# Binder substitutions against an EthD domain-containing protein

The target is an EthD domain-containing protein.

Target sequence: MSTKLVVMYPKPADPAQFDSYFRGTHAPLVAKMPGLRSSSFGPVSGPDGGEGPYFWIFVGTWDSKDALGAALSSPEGQTAVADIPNYSPDAPTIAVIDSTDV

Starting minibinder sequence: SEAILQFQFTYYFRQLLKKLRRRRGLRRPLSPAEVAREARRVAREARRNFRRNGIPPTPESFRRYLREYFRRR

Predicted structure:
Amino acid sequence: MSTKLVVMYPKPADPAQFDSYFRGTHAPLVAKMPGLRSSSFGPVSGPDGGEGPYFWIFVGTWDSKDALGAALSSPEGQTAVADIPNYSPDAPTIAVIDSTDV
Amino acid sequence: SEAILQFQFTYYFRQLLKKLRRRRGLRRPLSPAEVAREARRVAREARRNFRRNGIPPTPESFRRYLREYFRRR
Repeated sequence: MSTKLVVMYPKPADPAQFDSYFRGTHAPLVAKMPGLRSSSFGPVSGPDGGEGPYFWIFVGTWDSKDALGAALSSPEGQTAVADIPNYSPDAPTIAVIDSTDV
Repeated sequence: SEAILQFQFTYYFRQLLKKLRRRRGLRRPLSPAEVAREARRVAREARRNFRRNGIPPTPESFRRYLREYFRRR
């Protein structure tokens, strides 16, 4: 069992700048979060290759809900969240998954 | 969930802080770490207030607390 945080970003005014900032500045902050086991992120498209319901999705994995909660309450997690408006001034949609590995 | 609540609080706090600083003409940008430190301090104060007043910590109670916090400043 694991717990995943999913952050789903709306299309920004400047997609290239979003991409560059996320990869160059934001992701290094996320990497400092305690207990983070793995992450993935990138642009999103629809099933036909066209525009999807979101522009970009981040997925991070922790061992448990308690581990995710500790990470988000930590100075590192708070810093990562506080950075989001620097590249996404429109609020992302967030969700938590109780994951079963198959 | 508690994780979502904490995420939303810090995001909303940062947006309101930026508006306050713009209104006051404060031009020095705060780093995300500085913002996070202030967000954590205010979250602790809000939780104390909620406990004293029997208020459950929810997205709405935190947003209400933050709106009042920044309105008075």

None of these binders has been made or tested, so all structures and binding effects are predictions.

## The two helices at the interface

How would you describe the impact of the binder substitution Phe7Ile on binding? Negative, the prediction says. In the binder's first helix, Phe7 rests against the target's Val7, Val81, Ile84, Pro92 and Ile94. Isoleucine reaches target Leu5 and Leu72 but gives up Val7, Ile84 and Pro92, suggesting that it fills this hydrophobic patch less well than the ring. The starting design remains the reference, the best design so far, on which each trial builds.

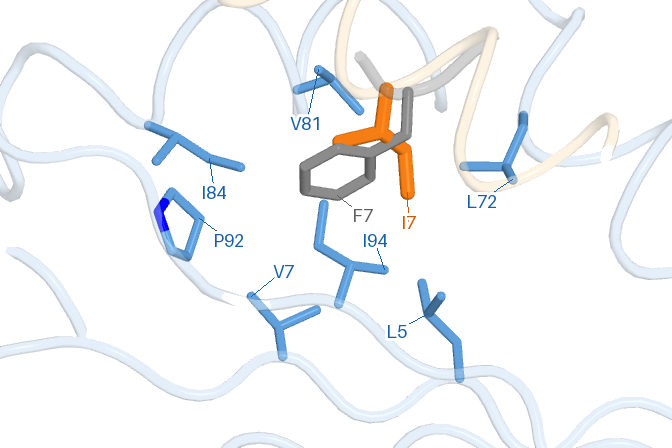
Phe7Ile, with the old side chain gray, the new one orange, and target residues including Val7, Val81 and Ile94 blue. Dashes in these pictures mark polar contacts in a single prediction; a bond that most other predictions lack is treated as absent in the text.

If the binder carried Ala3Gly, would its binding get stronger? No, predicted binding stays about the same. Removing this first-helix methyl group trades packing on target Leu68 for glancing contact with Gly69, Leu72 and Ser73. The methyl seems to contribute little, and the reference stands.

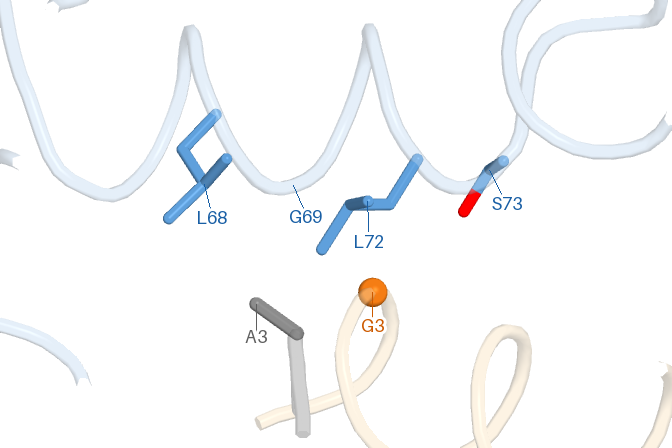
Ala3Gly beside target Leu68, Gly69, Leu72 and Ser73.

What happens to binding in the Pro32Thr variant? It is predicted to go down. Threonine meets the same target residues from the second helix as proline does: Thr79, Ala82 and Asp83. Binder Arg40 even gains a hydrogen bond to the backbone of target Ser73, so the contacts do not explain the decline.

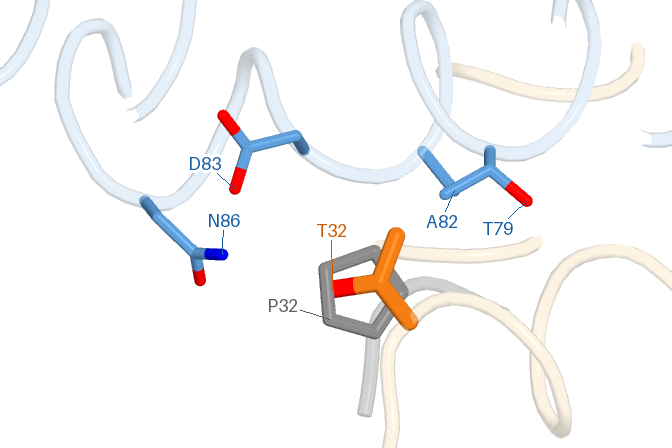
Pro32Thr with target Thr79, Ala82, Asp83 and Asn86.

After Ser1Asp, Gln6Leu and Gln15Tyr, does the binder bind more or less avidly? Far less avidly, by prediction. In the reference, binder Ser1 grazes target Val96, Gln6 lies against Ser73, and Gln15 touches Pro85 and hydrogen-bonds to the Pro89 backbone. Losing that bond may matter, but the variant cannot be placed reliably, and no single substitution can be blamed.

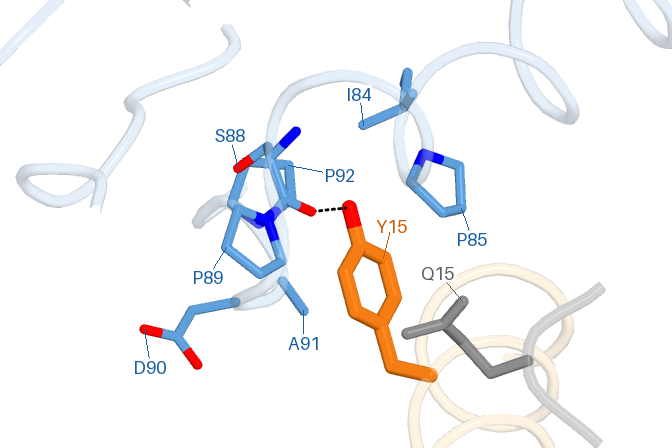
Gln15Tyr near target Pro85, Ser88 and Pro89.

What impact do Ile4Phe, Gln15Arg and Ala36Ser have together? A strongly negative one is predicted. They replace binder residues that touch separate parts of the target: Ile4 at Ile94 and Val96, Gln15 at Pro85 and Pro89, and Ala36 at Gln78 and Thr79. No dependable bound arrangement emerges, leaving the cause open.

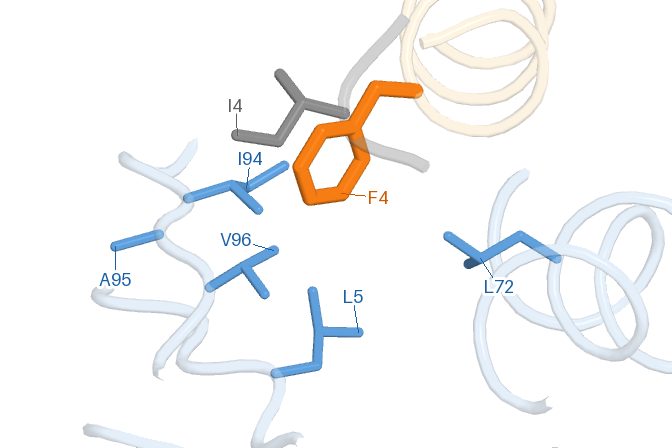
Ile4Phe near target Leu5, Leu72, Ile94 and Val96.

If the binder carried Pro32Tyr, would it hold the target more tightly? No, binding is expected to weaken greatly. Compact proline sits against target Thr79, Ala82 and Asp83, whereas the variant finds no convincing placement. A large aromatic ring may be hard to accommodate so close to this target helix.

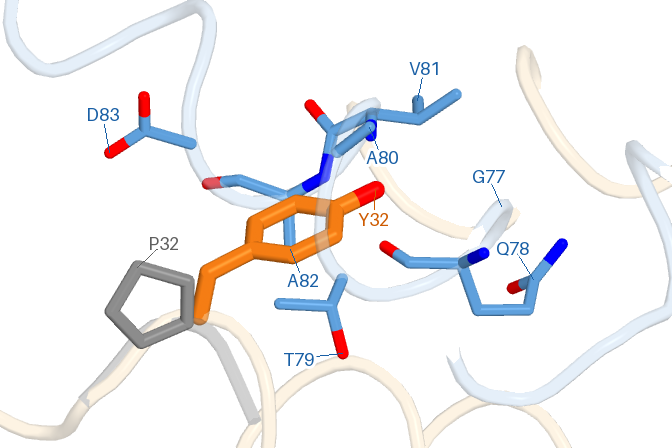
Pro32Tyr, laid onto the earlier design's pose, beside target Thr79, Ala82 and Asp83.

What happens to binding with Ser1Val, Gln6Trp and Phe7Ile? Predicted binding falls steeply. The binder's Val1 makes no lasting contact, Trp6 meets target Gln78 in place of Ser73, and Ile7 retains only Val81 and Ile94. Binder Ala3 and Ile4 also lose their packing, which suggests that the start of the first helix is less well seated.

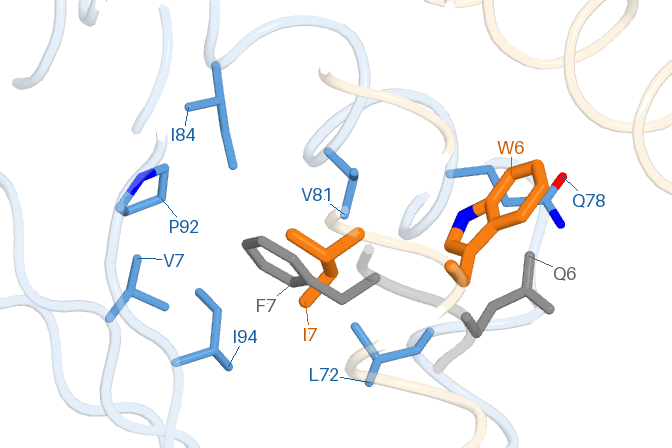
Phe7Ile and Gln6Trp with target Gln78, Val81, Ile84 and Ile94.

After Gln8Ile, does the binder bind more or less avidly? Much less avidly, according to the prediction. Gln8, in the first helix, only brushes target Ile94, yet the variant has no trustworthy placement. So faint a contact does not account for so large an effect.

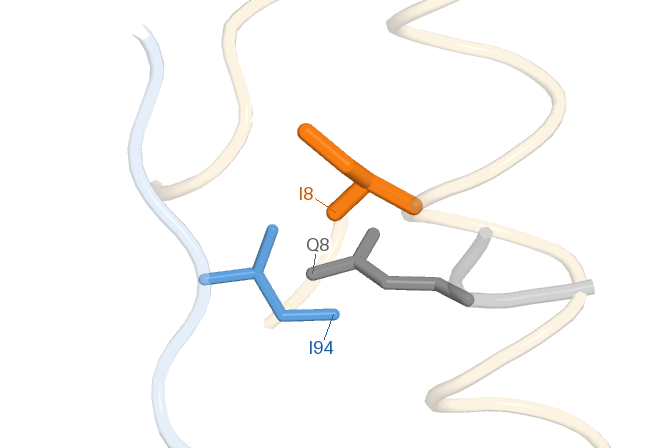
Gln8Ile beside target Ile94.

How would you describe the impact of Phe7Ile, Tyr11Phe and Ala36Ser? Strongly negative, as computed. Binder Tyr11 hydrogen-bonds to the backbone of target Ser88, Pro89 and Ala91. Phenylalanine keeps a ring against this loop but, lacking the hydroxyl, makes none of those bonds. The binder shifts, with Ile7 leaving target Ile94 and Ser36 leaving Gln78 and Thr79. The missing hydroxyl plausibly contributes, though this trial does not isolate it.

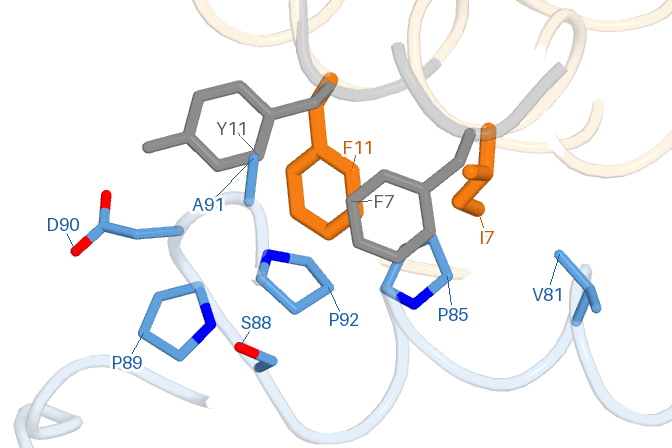
Tyr11Phe and Phe7Ile, with the old binder laid onto the new pose, near target Val81, Ser88, Pro89 and Ala91.

## Along the target's helical edge

If the binder carried Ala36Gly, would its binding get stronger? Yes, it is predicted to strengthen. In the second helix, Ala36 presses against target Gln78 and Thr79, while glycine only skims Gln78 and Ala82. Removing the methyl may let the helices settle together more comfortably. Binder Arg40 gains a hydrogen bond to the target's Ser73 backbone, but that bond also accompanies the unfavorable Pro32Thr, so it is a doubtful explanation alone. This variant becomes the reference.

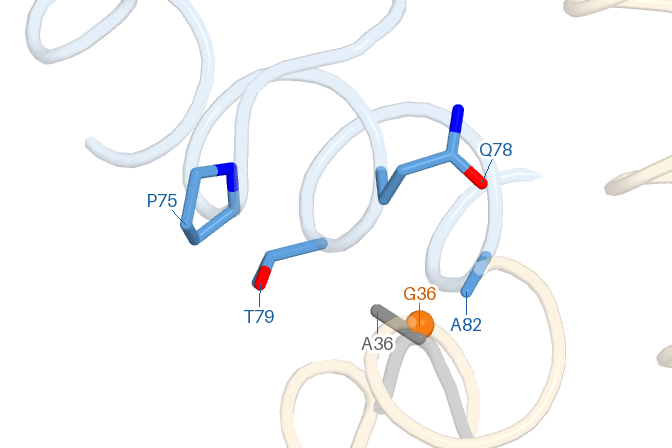
Ala36Gly facing target Pro75, Gln78, Thr79 and Ala82.

What happens to binding with Thr10Ser, Gln15Val and Pro32Asn? It is expected to drop sharply. Binder Thr10 hydrogen-bonds to target Gln78 and nestles against Val81 and Ala82. Serine lacks its methyl, valine lacks the Gln15 amide that suits the target's Pro89 backbone, and asparagine replaces the rigid proline beside target Asp83. Any of these could matter, as the variant's position is too uncertain to interpret.

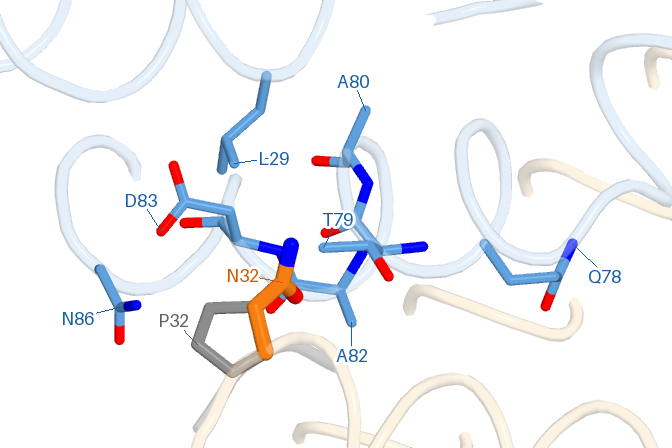
Pro32Asn, laid onto the earlier design's pose, near target Thr79, Asp83 and Asn86.

After Gln6Leu, Phe7Ile and Thr10Leu, is binding more or less avid? Far less avid, as modelled. The binder moves, leaving Leu6 on target Val81, Ile7 on Val81 and Ile94, and Leu10 on Ala82. The hydrogen bond to target Gln78 disappears, and binder Tyr11 loses target Ile84. Hydrophobic character alone apparently cannot replace the original fit.

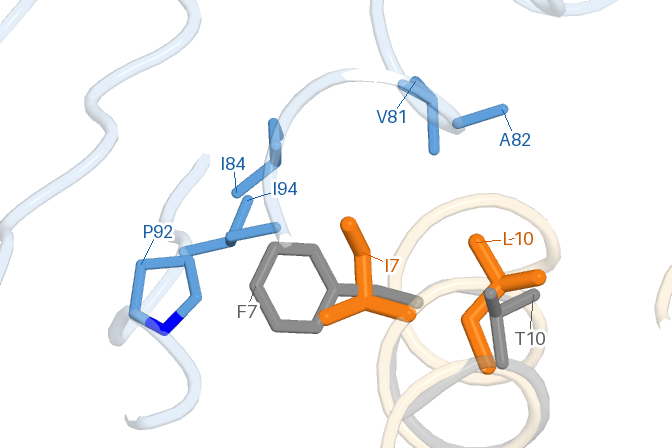
Phe7Ile and Thr10Leu, with the old binder laid onto the new pose, near target Val81, Ala82 and Ile94.

How would you describe the impact of Arg14Ala, Pro32Ser and Arg40Gly? Positive, by prediction. The binder's Ala14 keeps arginine's packing on target Ala82 and Pro85 but loses its hydrogen bond to Asn86. Binder Ser32 now hydrogen-bonds to target Asp83 and Asn86, while Gly40 gives up the bond to Ser73 and only grazes Gln78. A small hydroxyl-bearing side chain seems well suited to position 32, although the credit cannot be divided. All three substitutions enter the reference.

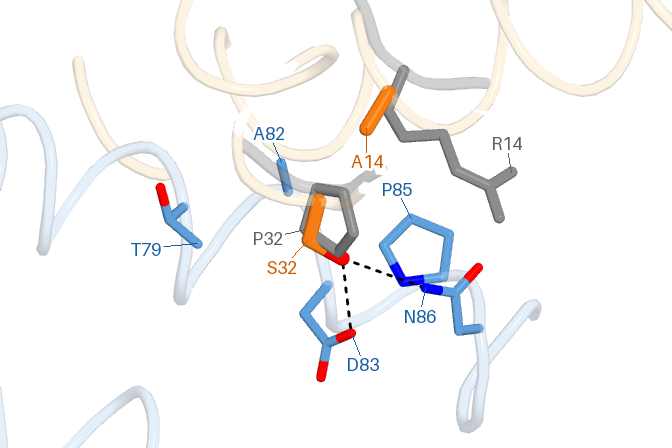
Pro32Ser and Arg14Ala with target Ala82, Asp83, Pro85 and Asn86.

If the binder carried Ser32Tyr, would its binding get stronger? No, it would weaken greatly, the prediction says. Tyrosine reaches target Thr25 and Leu29 and hydrogen-bonds to Tyr21, but sacrifices serine's bonds to Asp83 and Asn86. Together with Pro32Tyr, this suggests that the ring suits the position poorly even when it finds new partners.

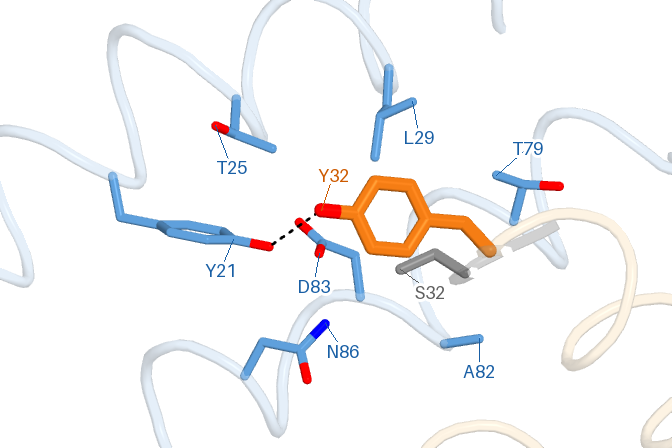
Ser32Tyr among target Tyr21, Thr25, Leu29, Asp83 and Asn86.

## The hydrophobic patch and its borders

What happens to binding with Ala3Asp, Phe7Leu and Ser32Glu? Computed binding goes down a long way. The binder's Asp3 loses alanine's contact with target Leu68, and Leu7 gains Leu72 but misses Val7 and Ile84. Binder Glu32 still hydrogen-bonds to target Asn86, yet brings a negative charge close to Asp83. Repulsion and poorer packing may both contribute.

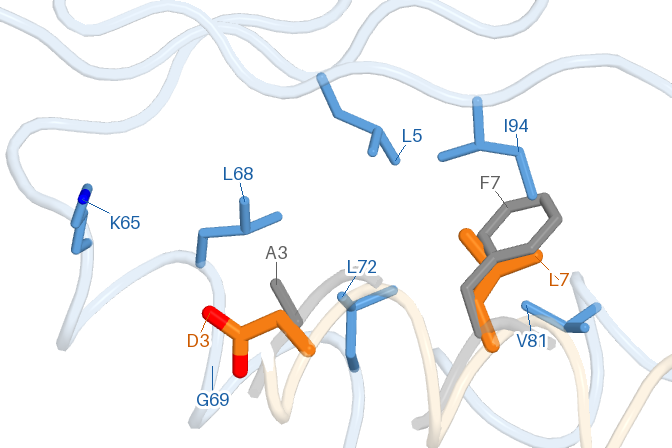
Phe7Leu and Ala3Asp near target Leu5, Leu68, Leu72 and Val81.

After Gln8Trp, Tyr12Phe and Ser32Leu, does the binder bind more or less avidly? It is expected to bind much less avidly. Binder Trp8 adds packing on target Ala91, Pro92 and Ile94, but Phe12 loses tyrosine's contact with Ala91. Binder Leu32 lies against target Thr79, Ala82 and Asp83 without serine's hydrogen bonds. The added nonpolar contact does not appear to compensate.

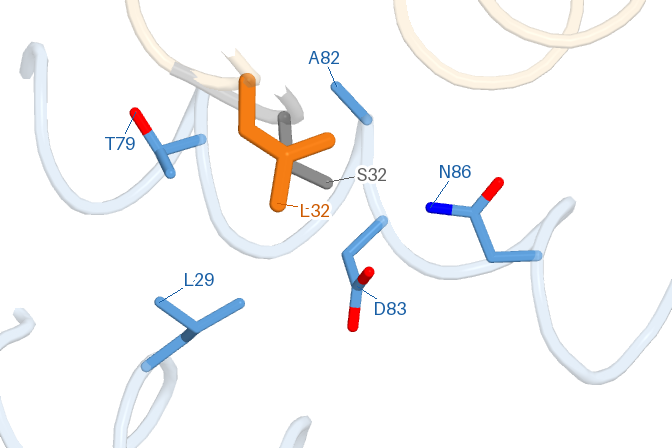
Ser32Leu beside target Thr79, Ala82, Asp83 and Asn86.

What impact do Ser1Ile, Gln8Ile and Gly36Asn have? A strongly negative one, as modelled. Neither isoleucine keeps a stable contact, while Asn36 presses on target Gln78 and Thr79, which glycine hardly touches. Binder Ala3 and Phe7 lose target Leu68 and Leu5, respectively. Bulk at position 36 may disturb the fit, but Gln8Ile is already unfavorable alone.

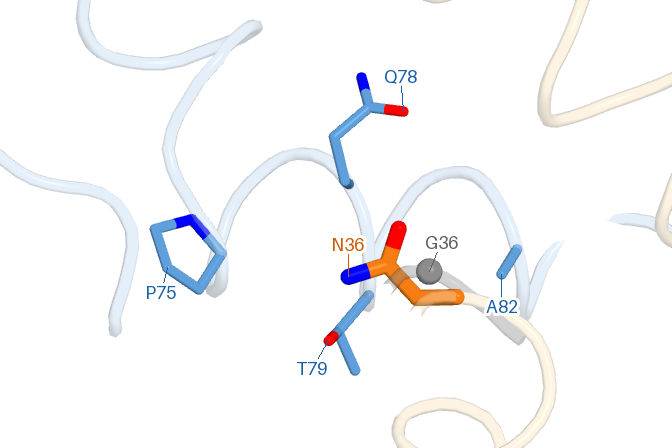
Gly36Asn facing target Pro75, Gln78, Thr79 and Ala82.

If the binder carried Ala3Ile, Ile4Leu and Ala33Arg, would its binding get stronger? No, predicted binding stays about the same. The binder's Ile3 extends beyond target Leu68 to Lys65, Leu72 and Val96, Leu4 swaps Val96 for Ile94, and Arg33, like alanine, merely brushes Thr79. Binder Phe7 loses target Leu5. Gains and losses may cancel, and the reference is retained.

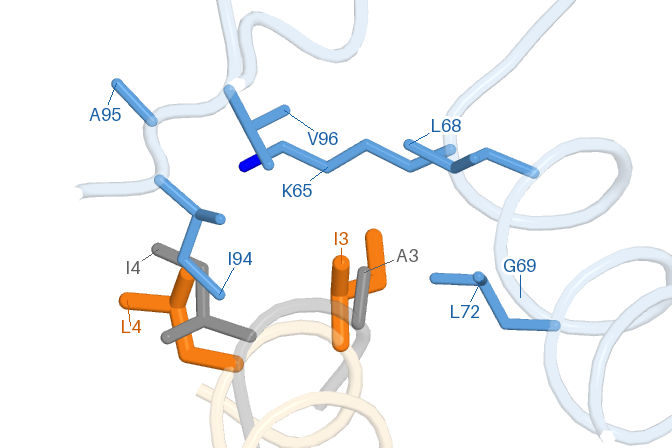
Ala3Ile and Ile4Leu with target Leu68, Leu72, Ile94 and Val96.

What happens to binding with Gln6Phe, Tyr11Trp and Ala14Met? A large fall is predicted. The binder's Phe6 adds contact with target Gln78 and Val81, and Met14 keeps Ala82 and Pro85. Binder Trp11 covers the target loop without tyrosine's backbone hydrogen bonds, and Phe7 loses target Val7. As with Tyr11Phe, the absent hydroxyl is a plausible but unproven cause.

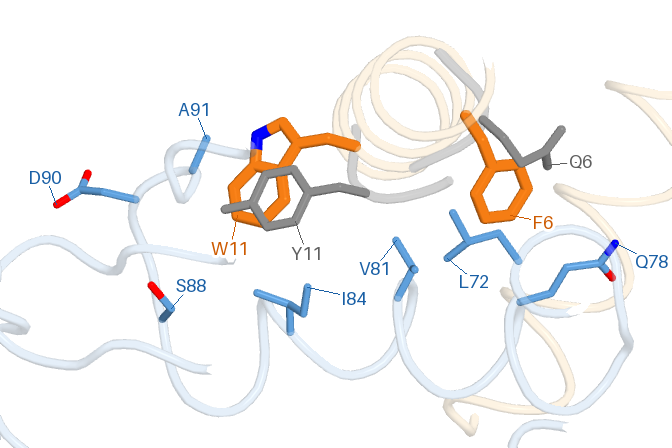
Tyr11Trp and Gln6Phe near target Leu72, Gln78, Ser88 and Ala91.

## The whole interface

The best design carries Arg14Ala, Pro32Ser, Ala36Gly and Arg40Gly. It is predicted to bind far better than the starting design, and its interface is modelled with confidence.

Final binder sequence: SEAILQFQFTYYFAQLLKKLRRRRGLRRPLSSAEVGREAGRVAREARRNFRRNGIPPTPESFRRYLREYFRRR

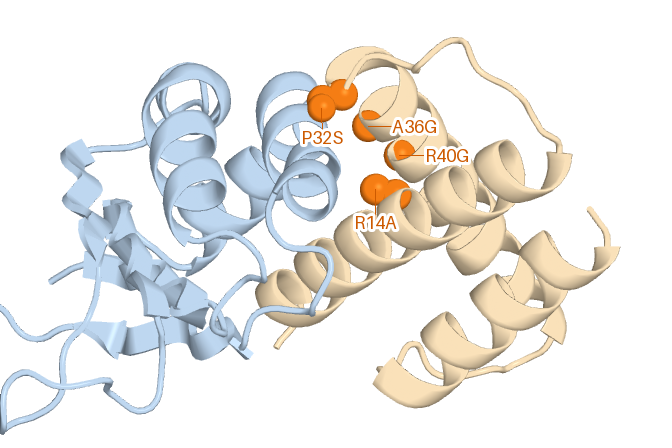
The final complex, with the target pale blue, the binder pale orange, and side chains that differ from the start as orange spheres.

The predictions favor a first helix anchored by Phe7 and Tyr11. Phenylalanine suits the hydrophobic patch of target Leu5, Val7, Val81, Ile84 and Ile94, while tyrosine offers both a ring and a hydroxyl to the loop from Ser88 to Pro92. Binder Thr10 and Gln15 support them with compact packing and a backbone hydrogen bond, respectively, although positions 10, 11 and 15 change only alongside others. Position 3 tolerates glycine, alanine or isoleucine.

On the second helix, the predictions favor small residues: glycine at 36 and, as a group with Ala14 and Gly40, a serine at 32 that can hydrogen-bond to target Asp83 and Asn86. They argue against isoleucine at 7 or 8 and against threonine or tyrosine at 32. Less directly, they discourage removing the Tyr11 hydroxyl, enlarging residue 36, or placing an acidic side chain beside target Asp83.